The target is the YbjN domain-containing protein from Betaproteobacteria.

Target sequence: MRHEVHVHADIPILEGVSRRQIEQAFAPLLEYLDADGLGDVKSLEPDEPGIKFDEKELILTVCWTGEIGRSFHPALDVALENLGPYCYEAVEVDVTMYHDNGEQDSRLLFVGPTAQAIHEAQRRCMVEDVAAVLARQFDKDKVGEVTALVNDLFDRDWKEKASQQKKPERAFESYTRPSRKNLH

Starting binder sequence: MSEEDEEYILQILRFLIKLAEEFLEEEGEEASDEDREELLELIRAVFRMLLQYFQRGDDDEDPFFELLLD

A model of the two together, with the target as the first chain:
């Protein structure tokens, strides 16, 4: 059974990286999509660019909707892993899966040049998401108290990972953002 | 996830519950059932996000992904 998915990311790219290098990094994903290059990737949504590299601004934009099978997820994971060394910084990649019952699940994947950069992006996104949830009912001071504790938790997490001298973690999967059905 | 990480996440949860109780007291306990449910959903959302991130190295406990593998 195939599913509809939307992928959204704005990925800053290092100066000097060419379109061909990005296409080579994305080859597993492009092969899955039956595309010869970035420009051949078409979204089901006609106003979405698909996959576009702006060589002047050095931004790789993914804004694409399509029907996918199970092989999509590993293809995307490998493409993002291959892209990592070309990234200026680490950023989130938002993968939204649409279900027949009208529910949505949104997964965050991360891409970036180093394990430390990826961990920092994960921390930033978690703090922002926690703050956004709490801001619906709590003022800035109360929200700030909670996000400070979340920051402390991430600081302990990084120190633990660094002290264990583990290989850099591929942070493709991190967490699921709250469902919009909880909002009304 | 270590026992220390788990205890720290529980401290965050206890703090969130305290904030929710203070909010409801400021409303003079005239808060609607809808307000109470929203507060609970906010707490659940925060707790779920933290657990998903910090447990992911230890588990394959997400039944949604298990279904997708079939």
């Amino acid at each position: 059974m195939r599913h509809e998915v939307h992928v959204h990311a704005d990925i800053p790219i290092l100066e000097g990286v060419s379109r061909r290098q990005i296409e080579q990094a994305f080859a597993p994903l492009l092969e899955y999509l039956d595309a010869d290059g970035l420009g051949d990737v078409k979204s089901l949504e006609p106003d979405e660019p698909g996959i576009k590299f702006d060589e002047k601004e050095l931004i790789l934009t993914v804004c694409w909707t399509g029907e996918i099978g199970r092989s999509f997820h590993p293809a995307l994971d490998v493409a993002l892993e291959n892209l990592g060394p070309y990234c200026y910084e680490a950023v989130e990649v938002d993968v939204t899966m649409y279900h027949d019952n009208g529910e949505q699940d949104s997964r965050l994947l991360f891409v970036g040049p180093t394990a430390q950069a990826i961990h920092e992006a994960q921390r930033r996104c978690m703090v922002e998401d926690v703050a956004a949830v709490l801001a619906r009912q709590f003022d800035k001071d109360k929200v700030g108290e909670v996000t400070a504790l979340v920051n402390d938790l991430f600081d302990r997490d990084w120190k633990e990972k660094a002290s264990q001298q583990k290989k850099p973690e591929r942070a493709f999967e991190s967490y699921t953002r709250p469902s919009r059905k909880n909002l009304h | 996830m270590s026992e220390e990480d788990e205890e720290y996440i529980l401290q965050i949860l206890r703090f969130l519950i305290k904030l929710a109780e203070e909010f409801l007291e400021e409303e003079g306990e005239e808060a609607s059932d809808e307000d109470r449910e929203e507060l609970l959903e906010l707490i659940r959302a925060v707790f779920r996000m933290l657990l998903q991130y910090f447990q992911r190295g230890d588990d394959d406990e997400d039944p949604f992904f298990e279904l997708l593998l079939d």

None of these binders has been made or tested, and every structure and binding effect described here is a prediction.

What happens when L50, in the binder's second helix, becomes glutamine? With L50Q, predicted affinity falls sharply. The leucine lies against the target's M126 and V150, whereas the glutamine variant has no reliably modelled pose. A polar amide probably fits badly between these greasy side chains. The starting design remains the running best.

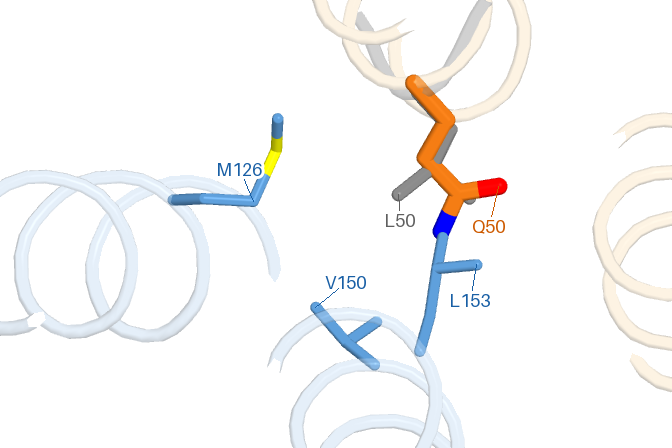
L50Q is shown with target residues M126, V150 and L153, with the old side chain in gray, the new one in orange and the target's residues in blue. These views use one predicted model apiece and draw its polar contacts as dashes; a bond that most other predictions lack is treated as absent in the text.

Does F65I, in the binder's third helix, make a difference? Predicted affinity stays about level. Neither phenylalanine nor isoleucine keeps a steady hold on the target, which likely explains the indifference. The binder's Y8 picks up a contact with the target's R156, but the substitution is not kept.

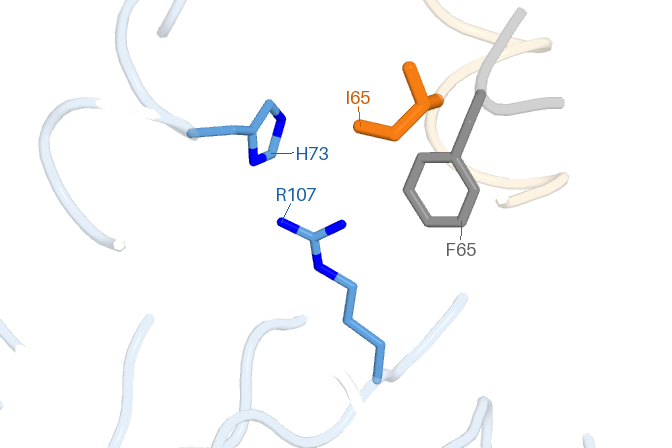
F65I is shown with target residues H73 and R107.

And if Y53F removes a hydroxyl from the second helix? The result is a poorer predicted binder. Tyrosine hydrogen-bonds to the target's Q122 and rests against Q122, M126 and F154. Phenylalanine keeps the ring contacts and adds the target's E173 and Y175, but cannot make the hydrogen bond, and the binder's R56 loses touch with E173. These losses may outweigh the gains in this particular design, so Y53 stays.

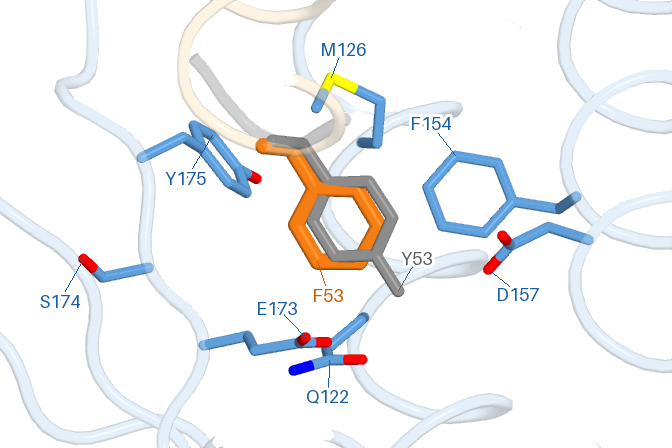
Y53F is shown with target residues Q122, M126, F154, E173 and Y175.

How does V46Q, in the middle of the same helix, fare? It is computed to be strongly unfavorable. Valine sits against the target's V130, V133 and L134, and with glutamine the complex can no longer be modelled with confidence. That patch offers an amide no side-chain hydrogen-bonding partner to replace the water it would give up, a likely reason for the fall. Valine is retained.

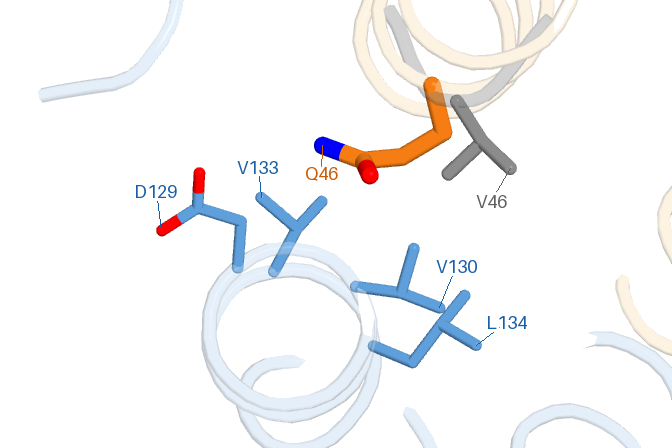
V46Q is shown with target residues V130, V133 and L134.

What about shortening a side chain near the binder's C-terminus with L69A? The variant is about as good a predicted binder as the running best. Neither leucine nor alanine touches the target consistently, so there seems to be little interface to lose here. The substitution is set aside.

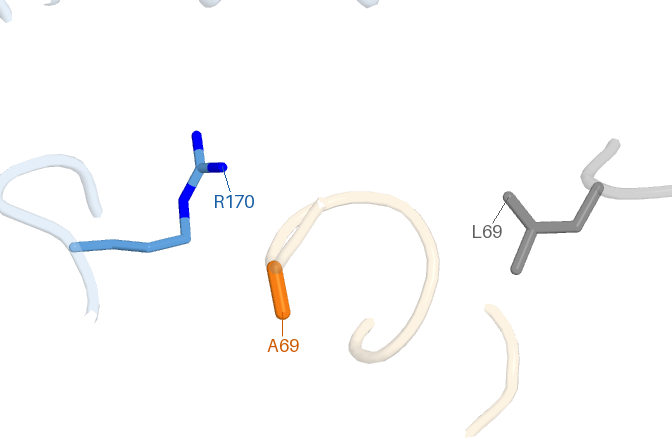
L69A is shown with target residue R170, the old binder overlaid on the new pose.

What does a positive charge do in the second helix, through L42K? Predicted affinity falls. Lysine reaches the same target residues as leucine, V133 and Q137, and the binder's F23 gains a contact with Q137. A similar set of neighbors can hide different chemistry, however: lysine brings a charge beside a nonpolar valine and forms no salt bridge to pay for it. That is the probable cost, and lysine is dropped.

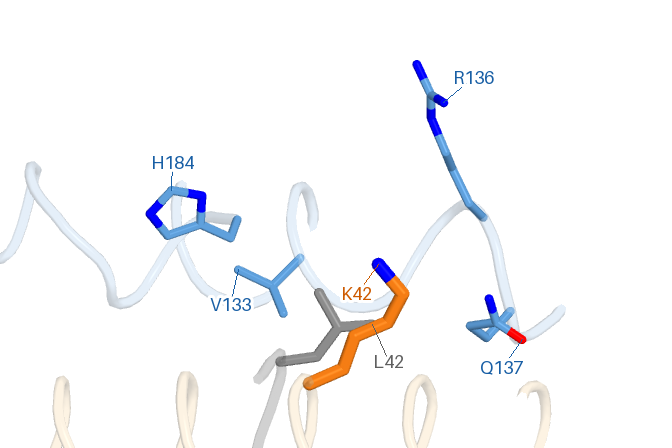
L42K is shown with target residues V133 and Q137.

Suppose F23P puts a proline in the binder's first helix? This substitution is computed to be unfavorable. Phenylalanine only grazes the target's Q137 and F138, and proline grazes F138 alone. So small a change in contact hardly explains the result. Proline lacks the backbone NH that a helix uses for hydrogen bonding, so it may instead disturb the binder's own fold. F23 stays.

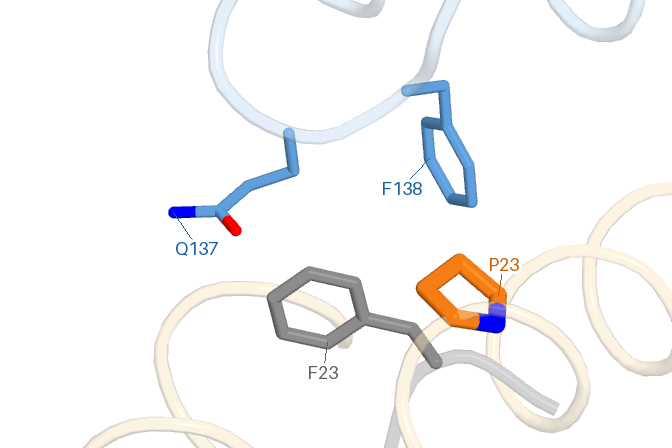
F23P is shown with target residues Q137 and F138.

Back at position 42, what comes of L42M? It gives a better predicted binder. Methionine keeps leucine's contacts with the target's V133 and Q137 and extends to L134 and F138. Lysine is also long and flexible, so the advantage seems to lie in combining reach with an uncharged, nonpolar side chain. L42M is carried forward in the new running best.

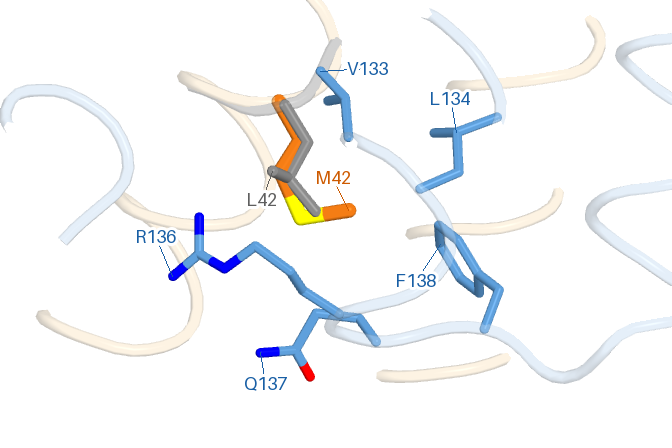
L42M is shown with target residues V133, L134, Q137 and F138.

Does a little more bulk matter one turn along the helix, with A45V? Predicted affinity is essentially unchanged. Alanine touches the target's P178, and valine touches V133 as well. Meanwhile the binder's Y53 gains a hydrogen bond to the target's D157 and loses contact with M126. These shifts may cancel out, and the running best keeps its alanine.

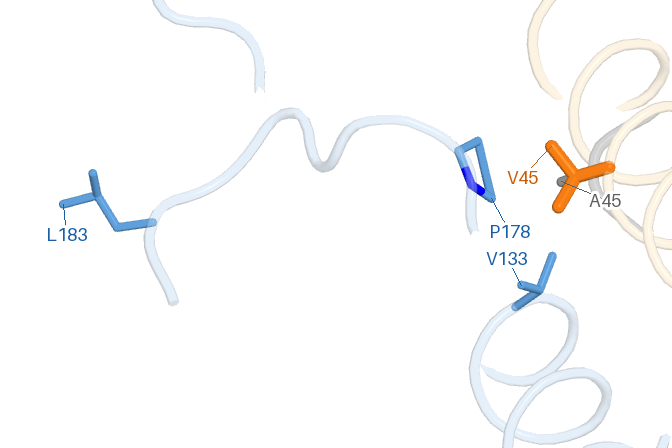
A45V is shown with target residues V133 and P178.

What follows when D5I replaces an acid near the start of the first helix? Predicted affinity rises sharply. Aspartate forms a salt bridge with the target's R156, but also sits close to the like charge of E160. Isoleucine gives up the bridge and settles against the target's L153, R156, D157 and E160. The binder's S2 now hydrogen-bonds to E160 and its I12 reaches L153, although its V46 loses contact with the target's V133.

Charged side chains have nonpolar stems, which isoleucine can cover along with L153. That packing, together with relief from repulsion, appears to be worth more than the salt bridge. D5I joins L42M in the running best.

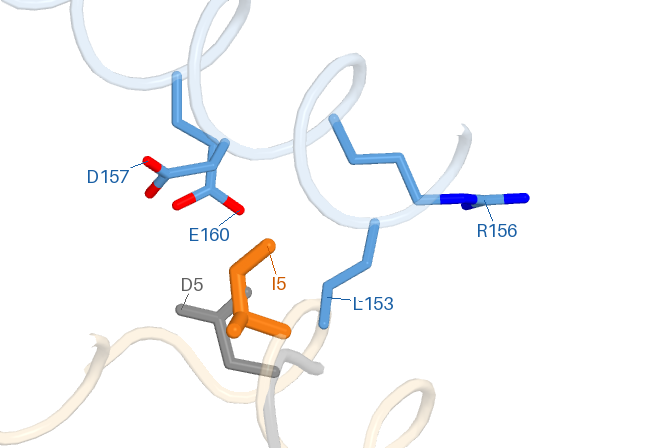
D5I is shown with target residues L153, R156, D157 and E160.

How does Y53F behave in a binder that now carries both substitutions? This time it is computed to be roughly neutral. Here tyrosine hydrogen-bonds to the target's Q122 and K161. Phenylalanine gives up those bonds and a contact with S174, keeps Q122, M126 and F154, and adds E173 and Y175. The contacts do not settle why the same substitution costs something in the earlier step and little here, but the hydroxyl's value seems to depend on the rest of the design. Y53 is kept.

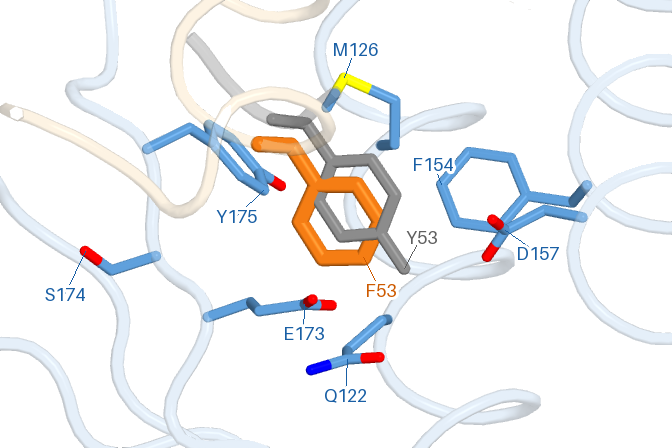
Y53F is shown with target residues Q122, M126, F154, S174, E173 and Y175.

What if F15H puts a more polar ring in the first helix? Predicted affinity hardly moves. Phenylalanine lies against the target's E145, V146 and L149. Histidine loses V146, keeps the others and hydrogen-bonds to E145, while the binder's Y53 gains a contact with the target's Y175. With an acid available as a partner, a hydrogen bond can plausibly make up for lost nonpolar contact. The running best retains F15.

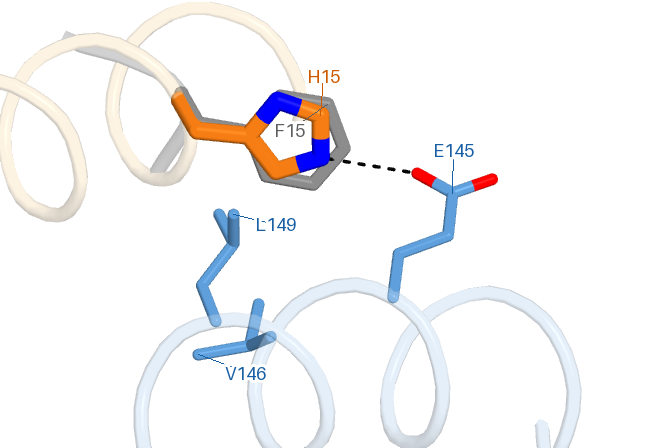
F15H is shown with target residues E145, V146 and L149.

And what does histidine do in the second helix, as L50H? It makes a much poorer predicted binder. In the running best, leucine rests on the target's M126. Histidine touches C125, M126 and D129 and hydrogen-bonds to D129, but the whole binder shifts. Its V46 and F47 gain contacts with the target's D129 and M126, respectively. In exchange, binder Y8 leaves target L149, binder M42 leaves target L134, and binder E38 loses its hydrogen bond to target Q137.

Taken with L50Q, this suggests that a polar side chain here unseats the binder, even when it finds a partner. Leucine stays.

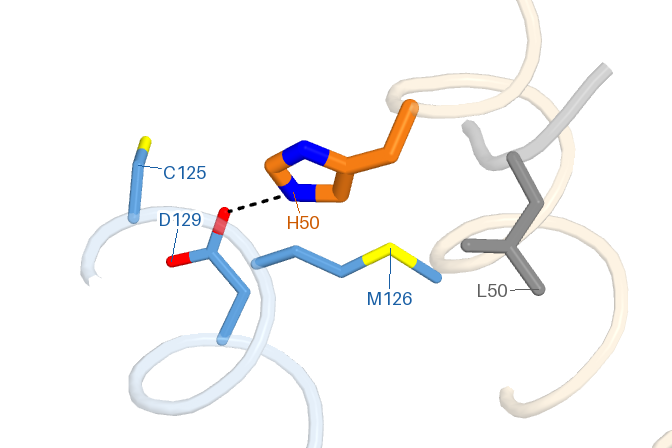
L50H is shown with target residues C125, M126 and D129, the old binder overlaid on the new pose.

What is the effect of a positive charge at position 5, through I5R? Predicted affinity falls. Arginine forms salt bridges with the target's D157 and E160, but gives up isoleucine's snug fit against them and against L153 and R156. The binder's S2 loses its hydrogen bond to E160, though its E4 is no longer close to that like charge and its L50 regains the target's V150. As with aspartate, salt bridges seem to be worth less here than nonpolar packing, so I5 remains.

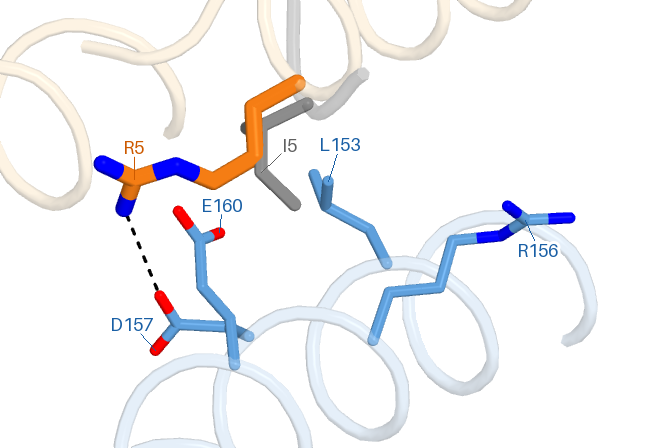
I5R is shown with target residues L153, R156, D157 and E160.

How does R56P, in the loop after the binder's second helix, turn out? It is computed to be about neutral. Arginine leans on the target's F172 and E173 and hydrogen-bonds to the backbone of E173, while proline merely brushes R170. Those contacts apparently contribute little, and this loop may accommodate proline more easily than a helix does. The running best is unchanged.

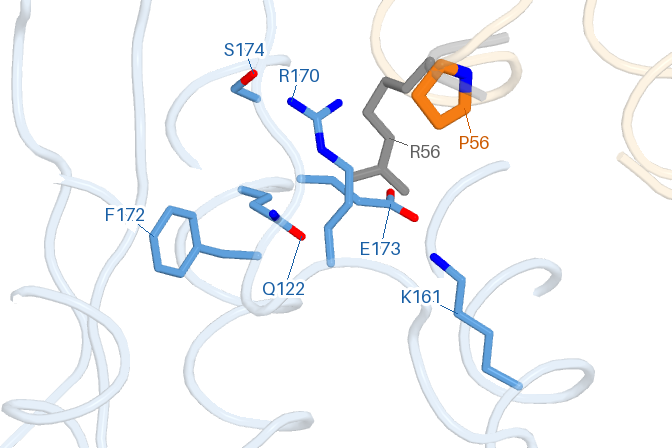
R56P is shown with target residues R170, F172 and E173.

What about alanine in the same place, R56A? The variant is neither a better nor a poorer predicted binder to any clear degree. Alanine has no lasting contact with the target, so arginine's interactions with F172 and E173 disappear again at little cost. The agreement with proline suggests that a hydrogen bond visible in a model need not be an important one. R56 is left in place.

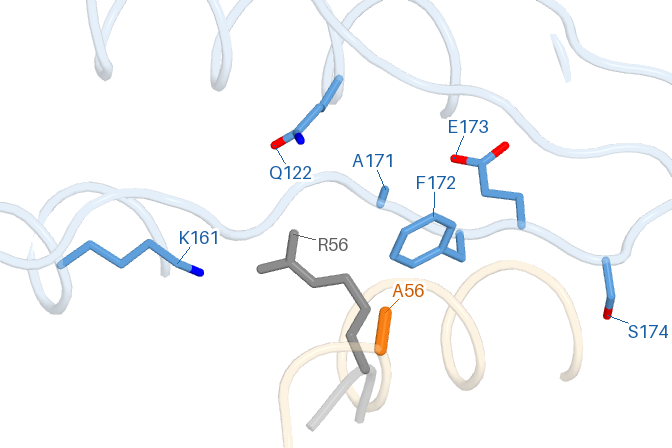
R56A is shown with target residues F172 and E173.

What happens when I5E puts glutamate at position 5? Predicted affinity falls steeply. Of isoleucine's packing partners, glutamate keeps only the target's L153, and its negative charge lies near D157 and E160. The binder's S2 loses its hydrogen bond to E160 and its I12 loses L153, though its E4 is again spared the nearby charge of E160. Repulsion on top of lost packing would explain why both acids trail isoleucine by a wide margin while arginine loses less. Isoleucine is retained.

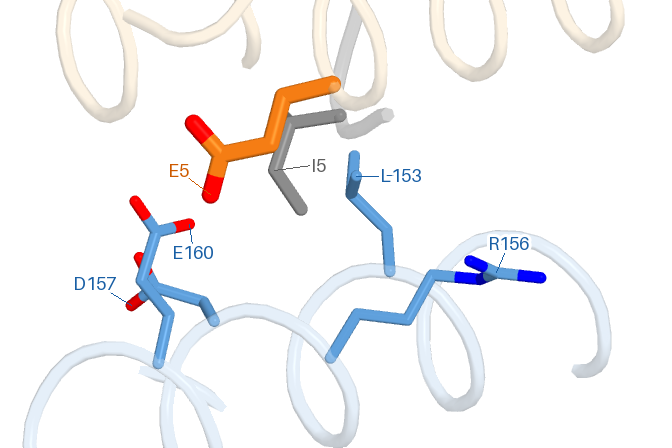
I5E is shown with target residues L153, R156, D157 and E160.

The best design overall carries D5I and L42M. It is a much better predicted binder than the starting design, and its interface is modelled with confidence.

Final binder sequence: MSEEIEEYILQILRFLIKLAEEFLEEEGEEASDEDREELLEMIRAVFRMLLQYFQRGDDDEDPFFELLLD

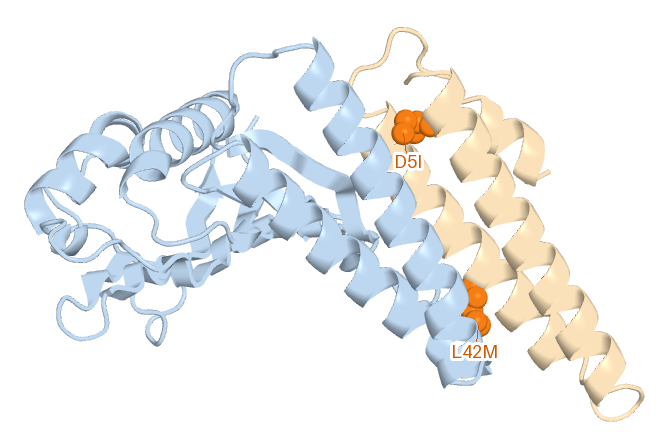
The whole final complex is shown with the target in pale blue, the binder in pale orange and the side chains that differ from the start as orange spheres.

What, then, does this target want from a binder? The predictions favor two helices presenting nonpolar side chains to its helical surface. In the binder's second helix, they favor methionine at 42 reaching the target's L134 and F138, valine at 46 against V130 and L134, and leucine at 50 against M126. In the first helix, they favor isoleucine at 5, covering the target's L153 and its charged neighbors. The binder's Y8, I9, I12, L16, L19, L39, M49 and F54 fill out the modelled interface, though no step probes them.

Binder position 53 is served by an aromatic ring, with tyrosine the safer choice, and position 15 accepts phenylalanine or histidine. Positions 45, 56, 65 and 69 tolerate the substitutions tried. The predictions argue against polar side chains at 46 and 50, lysine at 42, proline at 23, and charge at 5, especially negative charge beside the target's D157 and E160.